Reshaping a minibinder against ribosomal protein L17

Target, bacterial 50S ribosomal protein L17: MRHKRNLSKLGRPTDQRVALVRNQVSKLFEHGYINTTLPRAKAVRSEAEKLITKARRGDLGSIRQCARKLPTKQSLRALLRNVAPALVDKNQGGYTQIAKIKYRRGDGALIVRLSLTDYGT

Starting binder: SPEIEFLEMYREILVGLAADVEEFMDATSPGDEEALAEARRRLAQIQANYDRTERELERLRNQ

The predicted pose of the binder on its target:
Amino acid sequence: MRHKRNLSKLGRPTDQRVALVRNQVSKLFEHGYINTTLPRAKAVRSEAEKLITKARRGDLGSIRQCARKLPTKQSLRALLRNVAPALVDKNQGGYTQIAKIKYRRGDGALIVRLSLTDYGT
Amino acid sequence: SPEIEFLEMYREILVGLAADVEEFMDATSPGDEEALAEARRRLAQIQANYDRTERELERLRNQ
Repeated sequence: MRHKRNLSKLGRPTDQRVALVRNQVSKLFEHGYINTTLPRAKAVRSEAEKLITKARRGDLGSIRQCARKLPTKQSLRALLRNVAPALVDKNQGGYTQIAKIKYRRGDGALIVRLSLTDYGT
Repeated sequence: SPEIEFLEMYREILVGLAADVEEFMDATSPGDEEALAEARRRLAQIQANYDRTERELERLRNQ
């Protein structure tokens, strides 16, 4: 039997990290951009682009998967009503872009802007 | 029921998306055949999703 690493006994850092990413995906869909560290932006981009692909298909199974992964009704509505219809896509992918902003003083983390392409058009 | 509320929300969104596509078509030059053909494909997909959503709502309401 192989154990998956499970941290539920002392709190769930993995669950907290997943929830943080999903909250940031929700803000991305609601506002069109977020500012965060580069590693977090990559995680948010990966999840957001999967959800956008599902939302553009529009079948009930895909929409249910989106609903399960978004923490609020407002973020799901933003994805389905505003984000997915507005994005130009000739192939899957390319719904987001990352631009460098600065290196944060103290720890040197690279802060970036993750944004939706063509949002609001 | 949470499932019914979800499907009712999605149906409402689909109605709005269809209206947006129809408005786009009304504003598009009749000679822009590629834009109109793409809009018709999008509208057909929205209608298919609406019909599936309606069937699922009917199924749940008849349980």

The site is a largely helical patch of the target, where hydrophobic L60, I63, A67, L76 and L80 lie among basic side chains such as R64, K73, R77 and R81, next to a loop containing G58. The binder's first helix lays F6, L7, M9, Y10, I13 and L17 along this patch, with E3, E12 and D20 forming salt bridges. Its second helix contributes N49 and E56.

Every structure and binding outcome here is computed, and none comes from experiment. Changes are always in the binder. Each mutant is built on and compared with the current lead, which begins as the starting binder.

1. Binder N49 hydrogen-bonds to the backbone of target G58, and binder E56 forms a salt bridge with target R64. What does N49S/E56D do? Result: Predicted affinity falls sharply, and the starting binder remains the lead. Neither new residue keeps a stable contact, and the binder shifts, with L7 leaving target L60. Both replacements are polar but shorter, so they probably cannot reach the old partners. Their separate costs are unknown.

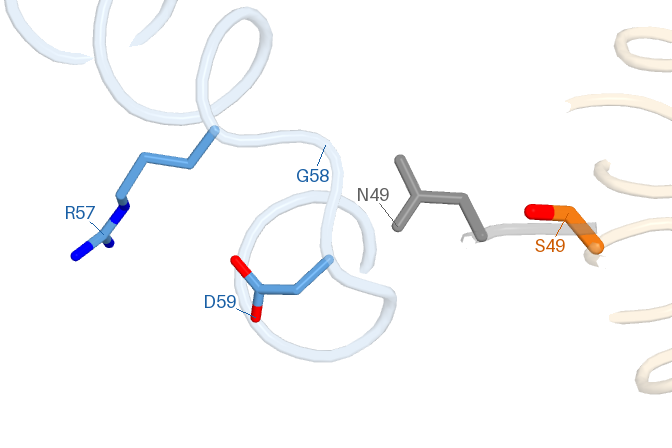
N49S near target R57, G58 and D59, with the old side chain gray, the new one orange and target residues blue. Throughout, dashed lines are the polar contacts of just the one model drawn; a bond that most other predictions lack is treated as absent in the text.

2. Binder M9 rests against target L76 and R77. Binder Y10 lies against target L60, I63 and L80 and hydrogen-bonds to the G58 backbone. How does M9F/Y10W fare? Result: The modelled interface improves, and this mutant becomes the current lead. F9 keeps the methionine's partners and adds target K73. W10 keeps the hydrophobic contacts but not the hydrogen bond, and the salt bridge from binder E56 also disappears. Broader aromatic surfaces may cover the leucines and the greasy stems of lysine and arginine well enough to outweigh those losses, though neither change can be credited alone.

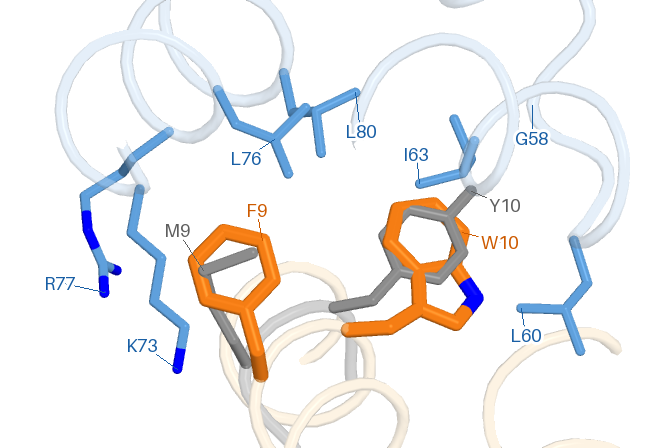
M9F and Y10W among target G58, L60, I63, K73, L76, R77 and L80.

3. Binder E22, in the first helix, has no lasting contact with the target. What follows from reversing its charge with E22R? Result: Predicted affinity rises, so R22 joins F9 and W10 in the current lead. The arginine makes no stable contact either, leaving the gain unexplained by the interface. An effect on the binder's own helix is possible.

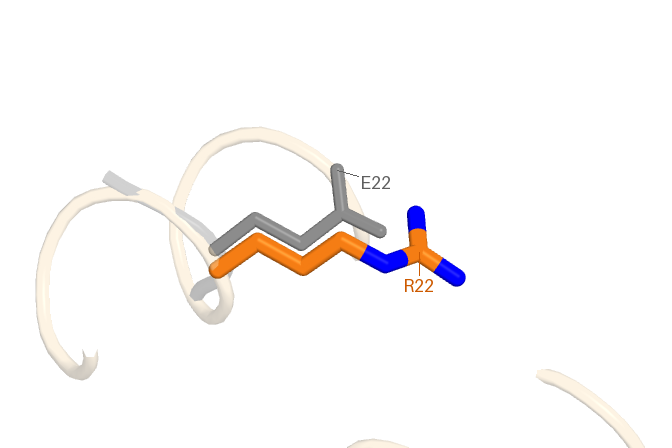
E22R, with no target residue near enough to be drawn.

4. Binder F9 lies across target K73, L76 and R77, while binder D20 pairs with target R81. What is the effect of F9L/D20P? Result: The modelled interaction gets much weaker, and both changes are dropped. L9 reaches only K73, and P20 loses the salt bridge. Proline also lacks the backbone NH that a helix uses for hydrogen bonding, so the loss could reflect poorer packing, the missing charge, a disturbed helix or a combination.

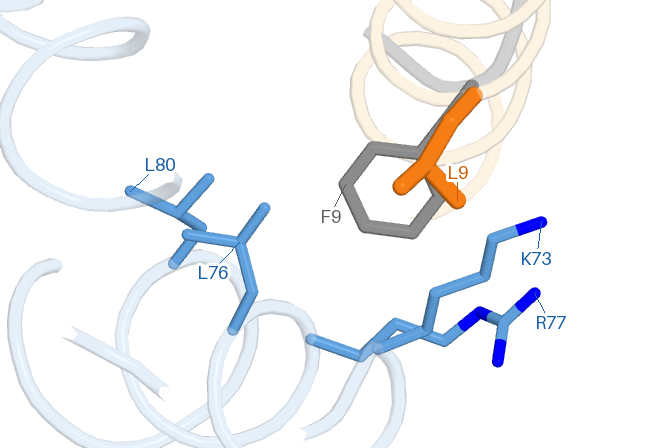
F9L beside target K73, L76, R77 and L80.

5. Binder L7 leans on target L60. How does the larger, aromatic side chain of L7F compare? Result: The change is predicted to be harmful, so L7 stays. F7 still touches L60 and gains no new partner. The contacts do not explain the loss, although a rigid ring may fit here less comfortably than leucine.

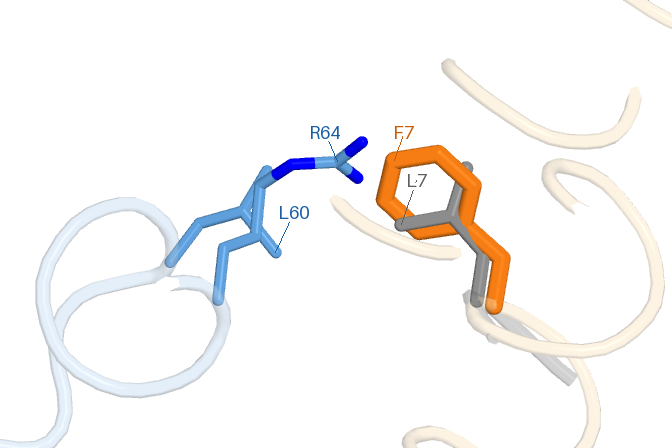
L7F next to target L60 and R64.

6. Binder R52, in the second helix, makes no consistent contact with the target. Does R52E make a difference? Result: Predicted affinity is essentially unchanged, and the current lead keeps R52. E52 only grazes target L60, while binder W10 loses touch with that leucine. Adding an acid near this basic surface brings no evident benefit by itself.

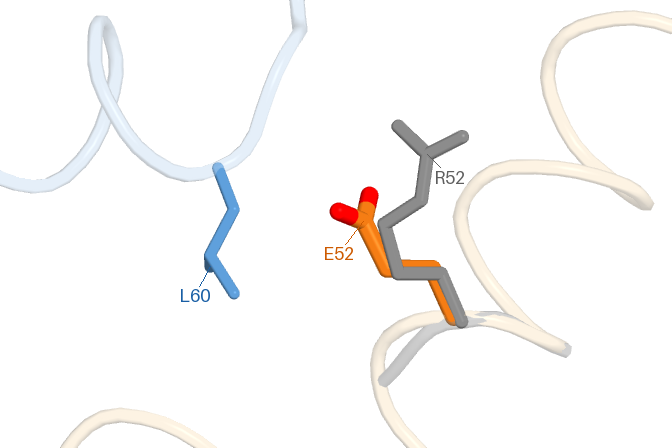
R52E alongside target L60.

7. Binder E23 also has no regular partner on the target. What happens when E23A removes its charge? Result: The change is predicted to be harmless but offers no gain, and it is not carried forward. A23 stays clear of the target too, which suggests that the interface asks little of this side chain.

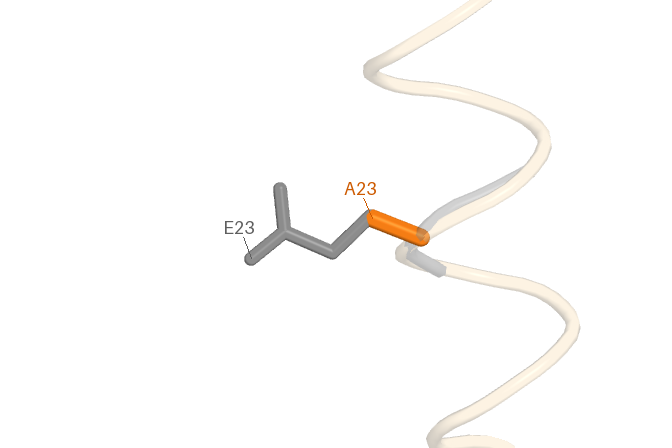
E23A, with no target residue within drawing range.

8. Binder F9 covers target K73, L76 and R77, and binder I13 nestles against target R77, L80 and R81. What does F9L/I13Y do? Result: A large predicted loss leaves the current lead in place. The binder moves: L9 now meets target L76, R77 and L80, while Y13 contacts I63 and L80 and hydrogen-bonds to the A55 backbone. Binder E5 gains a salt bridge to target K73, but binder L17 and D20 both lose target R81. The bulky tyrosine may force the helix out of its seat. F9L is also present in mutant 4, however, and could contribute to both losses.

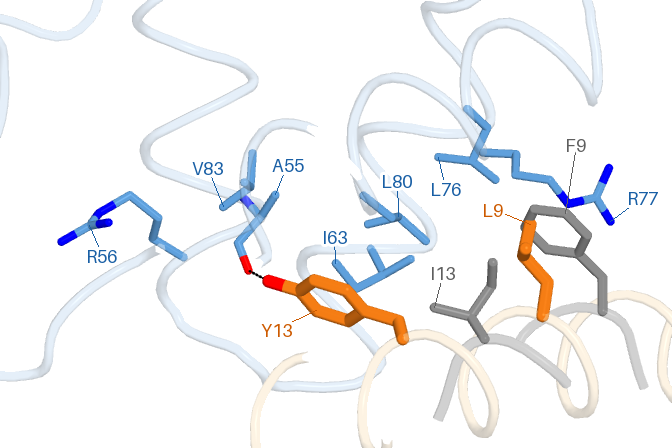
I13Y and F9L among target A55, R56, I63, L76, R77, L80 and V83.

9. Binder W10 sits against target L60, I63 and L80, and binder G16 just brushes target R81. What becomes of the complex with W10R/G16W? Result: The modelled interface deteriorates severely, and the mutant is set aside. The prediction does not settle on a reliable binding position, so no new contacts can be described. A positive charge probably suits this hydrophobic spot poorly, and tryptophan may crowd the space by R81, but the two effects cannot be separated.

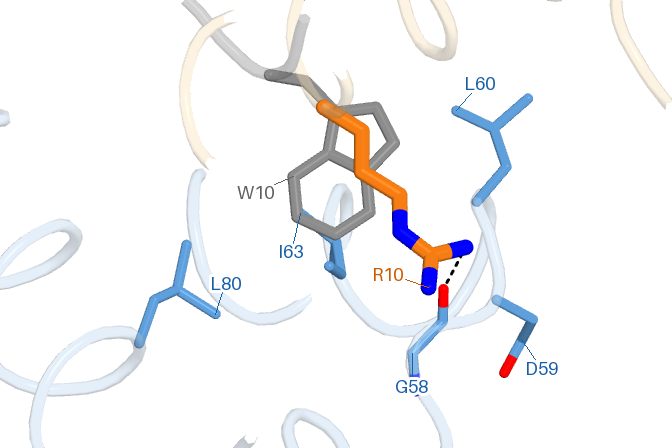
W10R with target G58, D59, L60, I63 and L80.

10. What if W10S alone replaces the binder's tryptophan, which contacts target L60, I63 and L80, with a small polar residue? Result: Predicted affinity falls, and W10 is retained. S10 makes only faint contact with L60 and I63 and no longer reaches L80. As this is a single change, it supports the idea that position 10 needs a large hydrophobic surface.

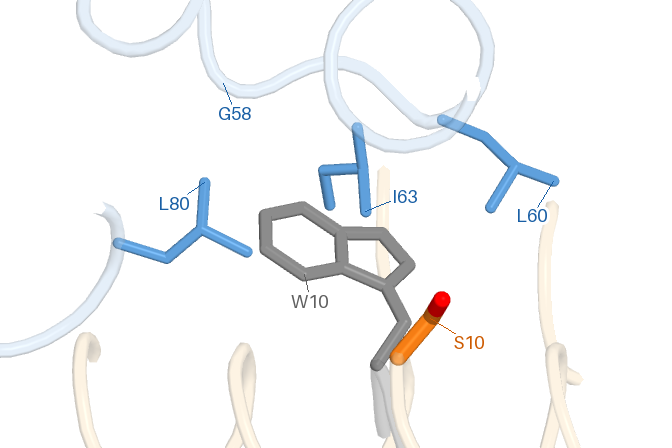
W10S near target G58, L60, I63 and L80.

11. Binder E3 forms a salt bridge with target R64, and binder G16 lies at the fringe of target R81. How does E3K/G16E turn out? Result: The pair is predicted to be very harmful, and neither change is kept. K3 loses the bridge, whereas E16 forms salt bridges with target R77 and R81 and lies against the latter. These attractive-looking contacts do not rescue the mutant. Lysine may be repelled by R64, or glutamate may fit poorly in the space glycine leaves.

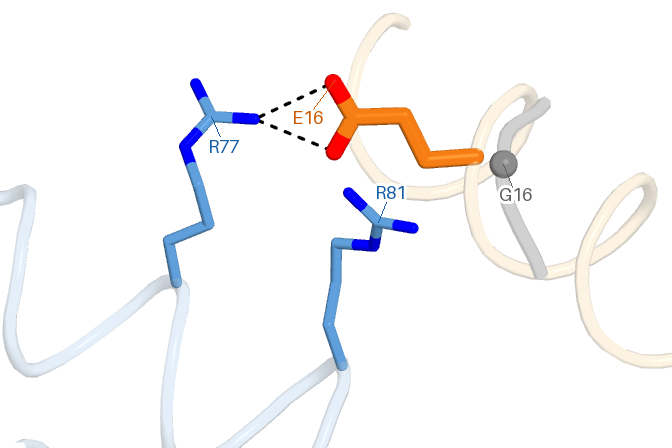
G16E beside target R77 and R81.

12. Binder L17 rests on target R81. What does an aromatic ring do there, in L17F? Result: The modelled interaction gets weaker, so the current lead keeps L17. F17 still contacts R81, and binder F9 gains target L80. However, binder I13 loses target R77, and binder N49 loses its hydrogen bond to the target G58 backbone. The ring may nudge the helices enough to loosen contacts elsewhere.

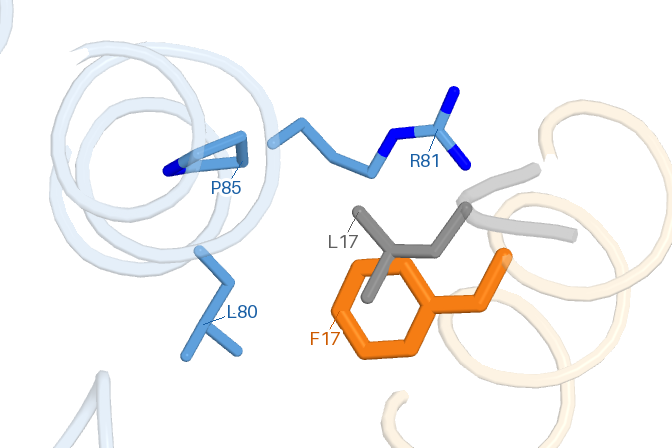
L17F near target L80, R81 and P85.

13. Neither R52 nor T53 of the binder holds a contact with the target. What comes of changing them together, as R52E/T53V? Result: This is a predicted gain, and the mutant takes over as the current lead. E52 hydrogen-bonds to the backbone of target L60, and both new side chains lie against that leucine. Binder F6 and W10 give up L60, W10 now touches target G58 and hydrogen-bonds to its backbone, and binder L17 regains target P85. Because R52E alone is neutral in mutant 6, the gain points to T53V, by itself or in cooperation with E52. Valine exchanges threonine's hydroxyl for a methyl group, plausibly a better match for leucine.

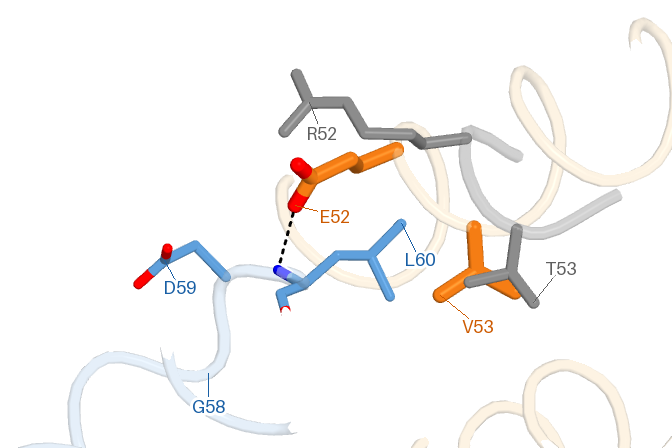
R52E and T53V beside target G58, D59 and L60.

14. In the current lead, binder E12 only skims target R77. Does shortening it with E12D matter? Result: Predicted affinity holds about level, and E12 stays. D12 has no persistent contact, so the light touch on R77 seems to contribute little at this stage.

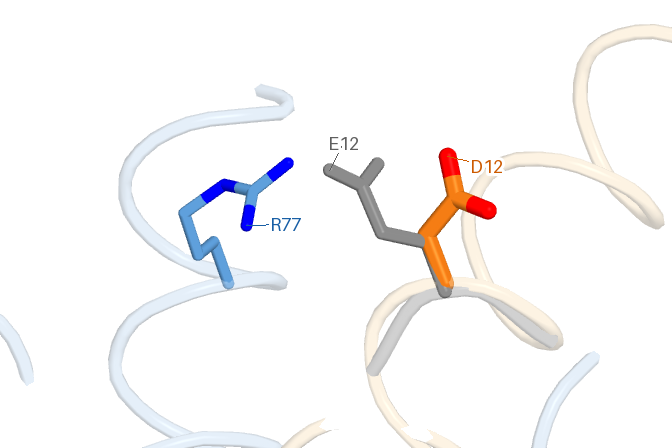
E12D near target R77.

15. Binder G16 is marginally in touch with target R81. Binder E52 lies against target L60 and hydrogen-bonds to its backbone. What is the outcome of G16A/E52Y? Result: The modelled interface deteriorates, and the current lead stands. A16 makes fuller contact with R81, and Y52 still touches L60 but without the hydrogen bond. Binder W10 also loses its bond to target G58, and binder L17 leaves target P85. Weaker anchoring to the target backbone is a plausible cause, though the added methyl group at position 16 may share responsibility.

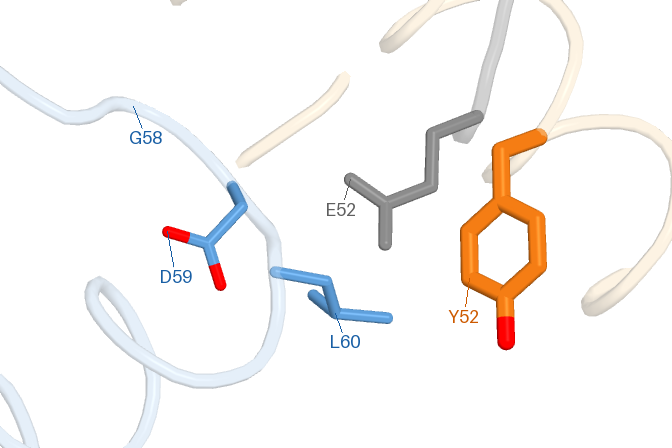
E52Y with target G58, D59 and L60.

16. Binder W10 contacts target G58, I63 and L80 and hydrogen-bonds to the G58 backbone, while binder L17 lies against target R81 and P85. How does W10F/L17Q compare? Result: Predicted affinity drops, and both changes are discarded. F10 touches target L60, I63 and L80 but has no side-chain donor for the G58 bond. Q17 trades its packing for a hydrogen bond to the target L80 backbone, and binder N49 loses its hold on target R57 and G58. Either the smaller ring or the polar replacement for leucine could account for the loss.

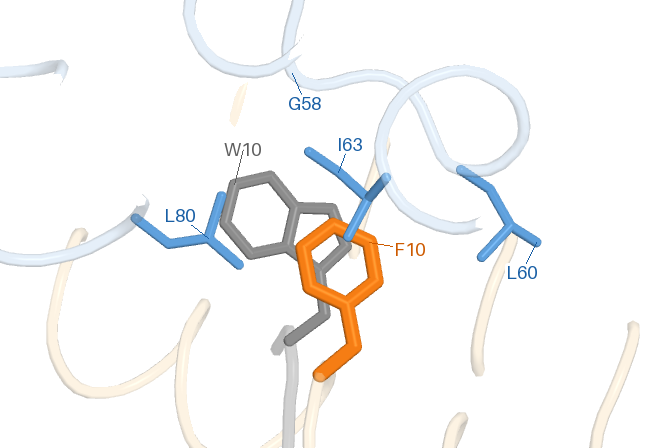
W10F among target G58, L60, I63 and L80.

17. Binder F6 sits against target I63, R64 and A67, and binder F9 against target K73, L76 and R77. What does F6Y/F9R do? Result: The modelled interaction becomes far weaker, so the current lead is unchanged. Y6 keeps only glancing contact with its neighbors, and R9 loses the ring's packing while bringing a positive charge close to target R77. Repulsion at position 9 and an awkward hydroxyl at position 6 are both reasonable explanations, and neither is tested alone.

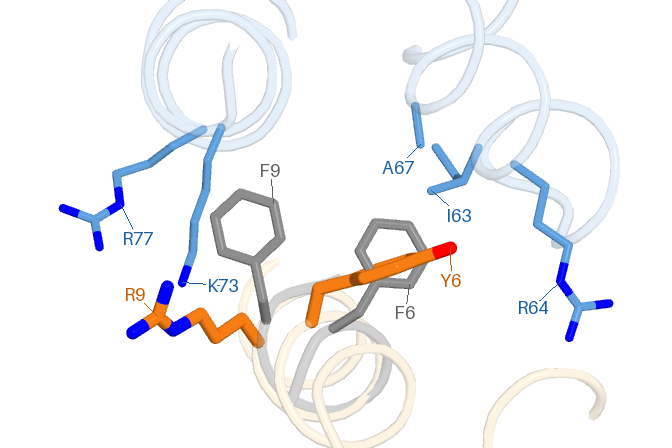
F6Y and F9R near target I63, R64, A67, K73 and R77, with the old binder overlaid on the new pose.

The best design overall is mutant 13, which carries M9F/Y10W/E22R/R52E/T53V. Its predicted affinity is far above that of the starting binder, and its interface is modelled with confidence.

Final binder: SPEIEFLEFWREILVGLAADVREFMDATSPGDEEALAEARRRLAQIQANYDEVERELERLRNQ

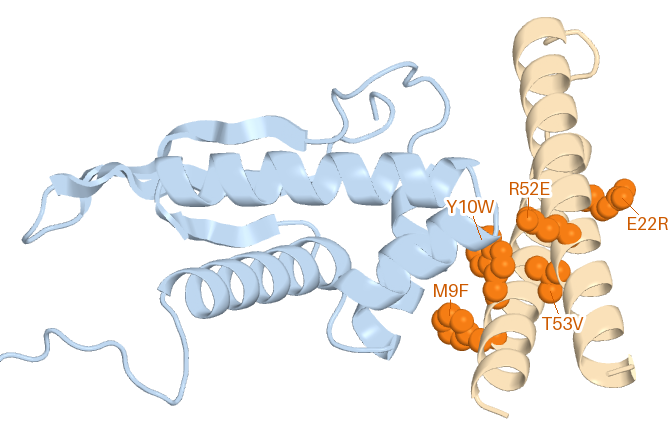
The whole final complex, with the target pale blue, the binder pale orange and side chains that differ from the start as orange spheres.

For this target, the predictions favor a hydrophobic stripe along the binder's first helix. F6 covers target I63, R64 and A67, F9 spans target K73, L76 and R77, and W10 offers both a broad surface for target I63 and L80 and a hydrogen bond to the G58 backbone. Aliphatic residues suit the other packing positions: L7 against target L60, I13 against target L80 and R81, and L17 against target R81 and P85. Binder D20 adds a salt bridge to R81.

On the second helix, the favored design surrounds target L60 with E52, V53 and E56, and uses the amides Q45 and N49 to hydrogen-bond to the target R57 backbone. Away from the interface, binder R22 is preferred for reasons the contacts do not reveal.

The predictions argue against phenylalanine at binder positions 7 and 17 and against serine at 10. With less certainty, because these changes come in pairs, they also discourage positive charges at 3, 9 and 10, leucine at 9, tyrosine at 6, 13 or 52, glutamine at 17, proline at 20, replacing G16, and shortening N49 and E56. A new salt bridge or hydrogen bond is no guarantee of a predicted gain, which seems to depend on keeping the rest of the interface seated.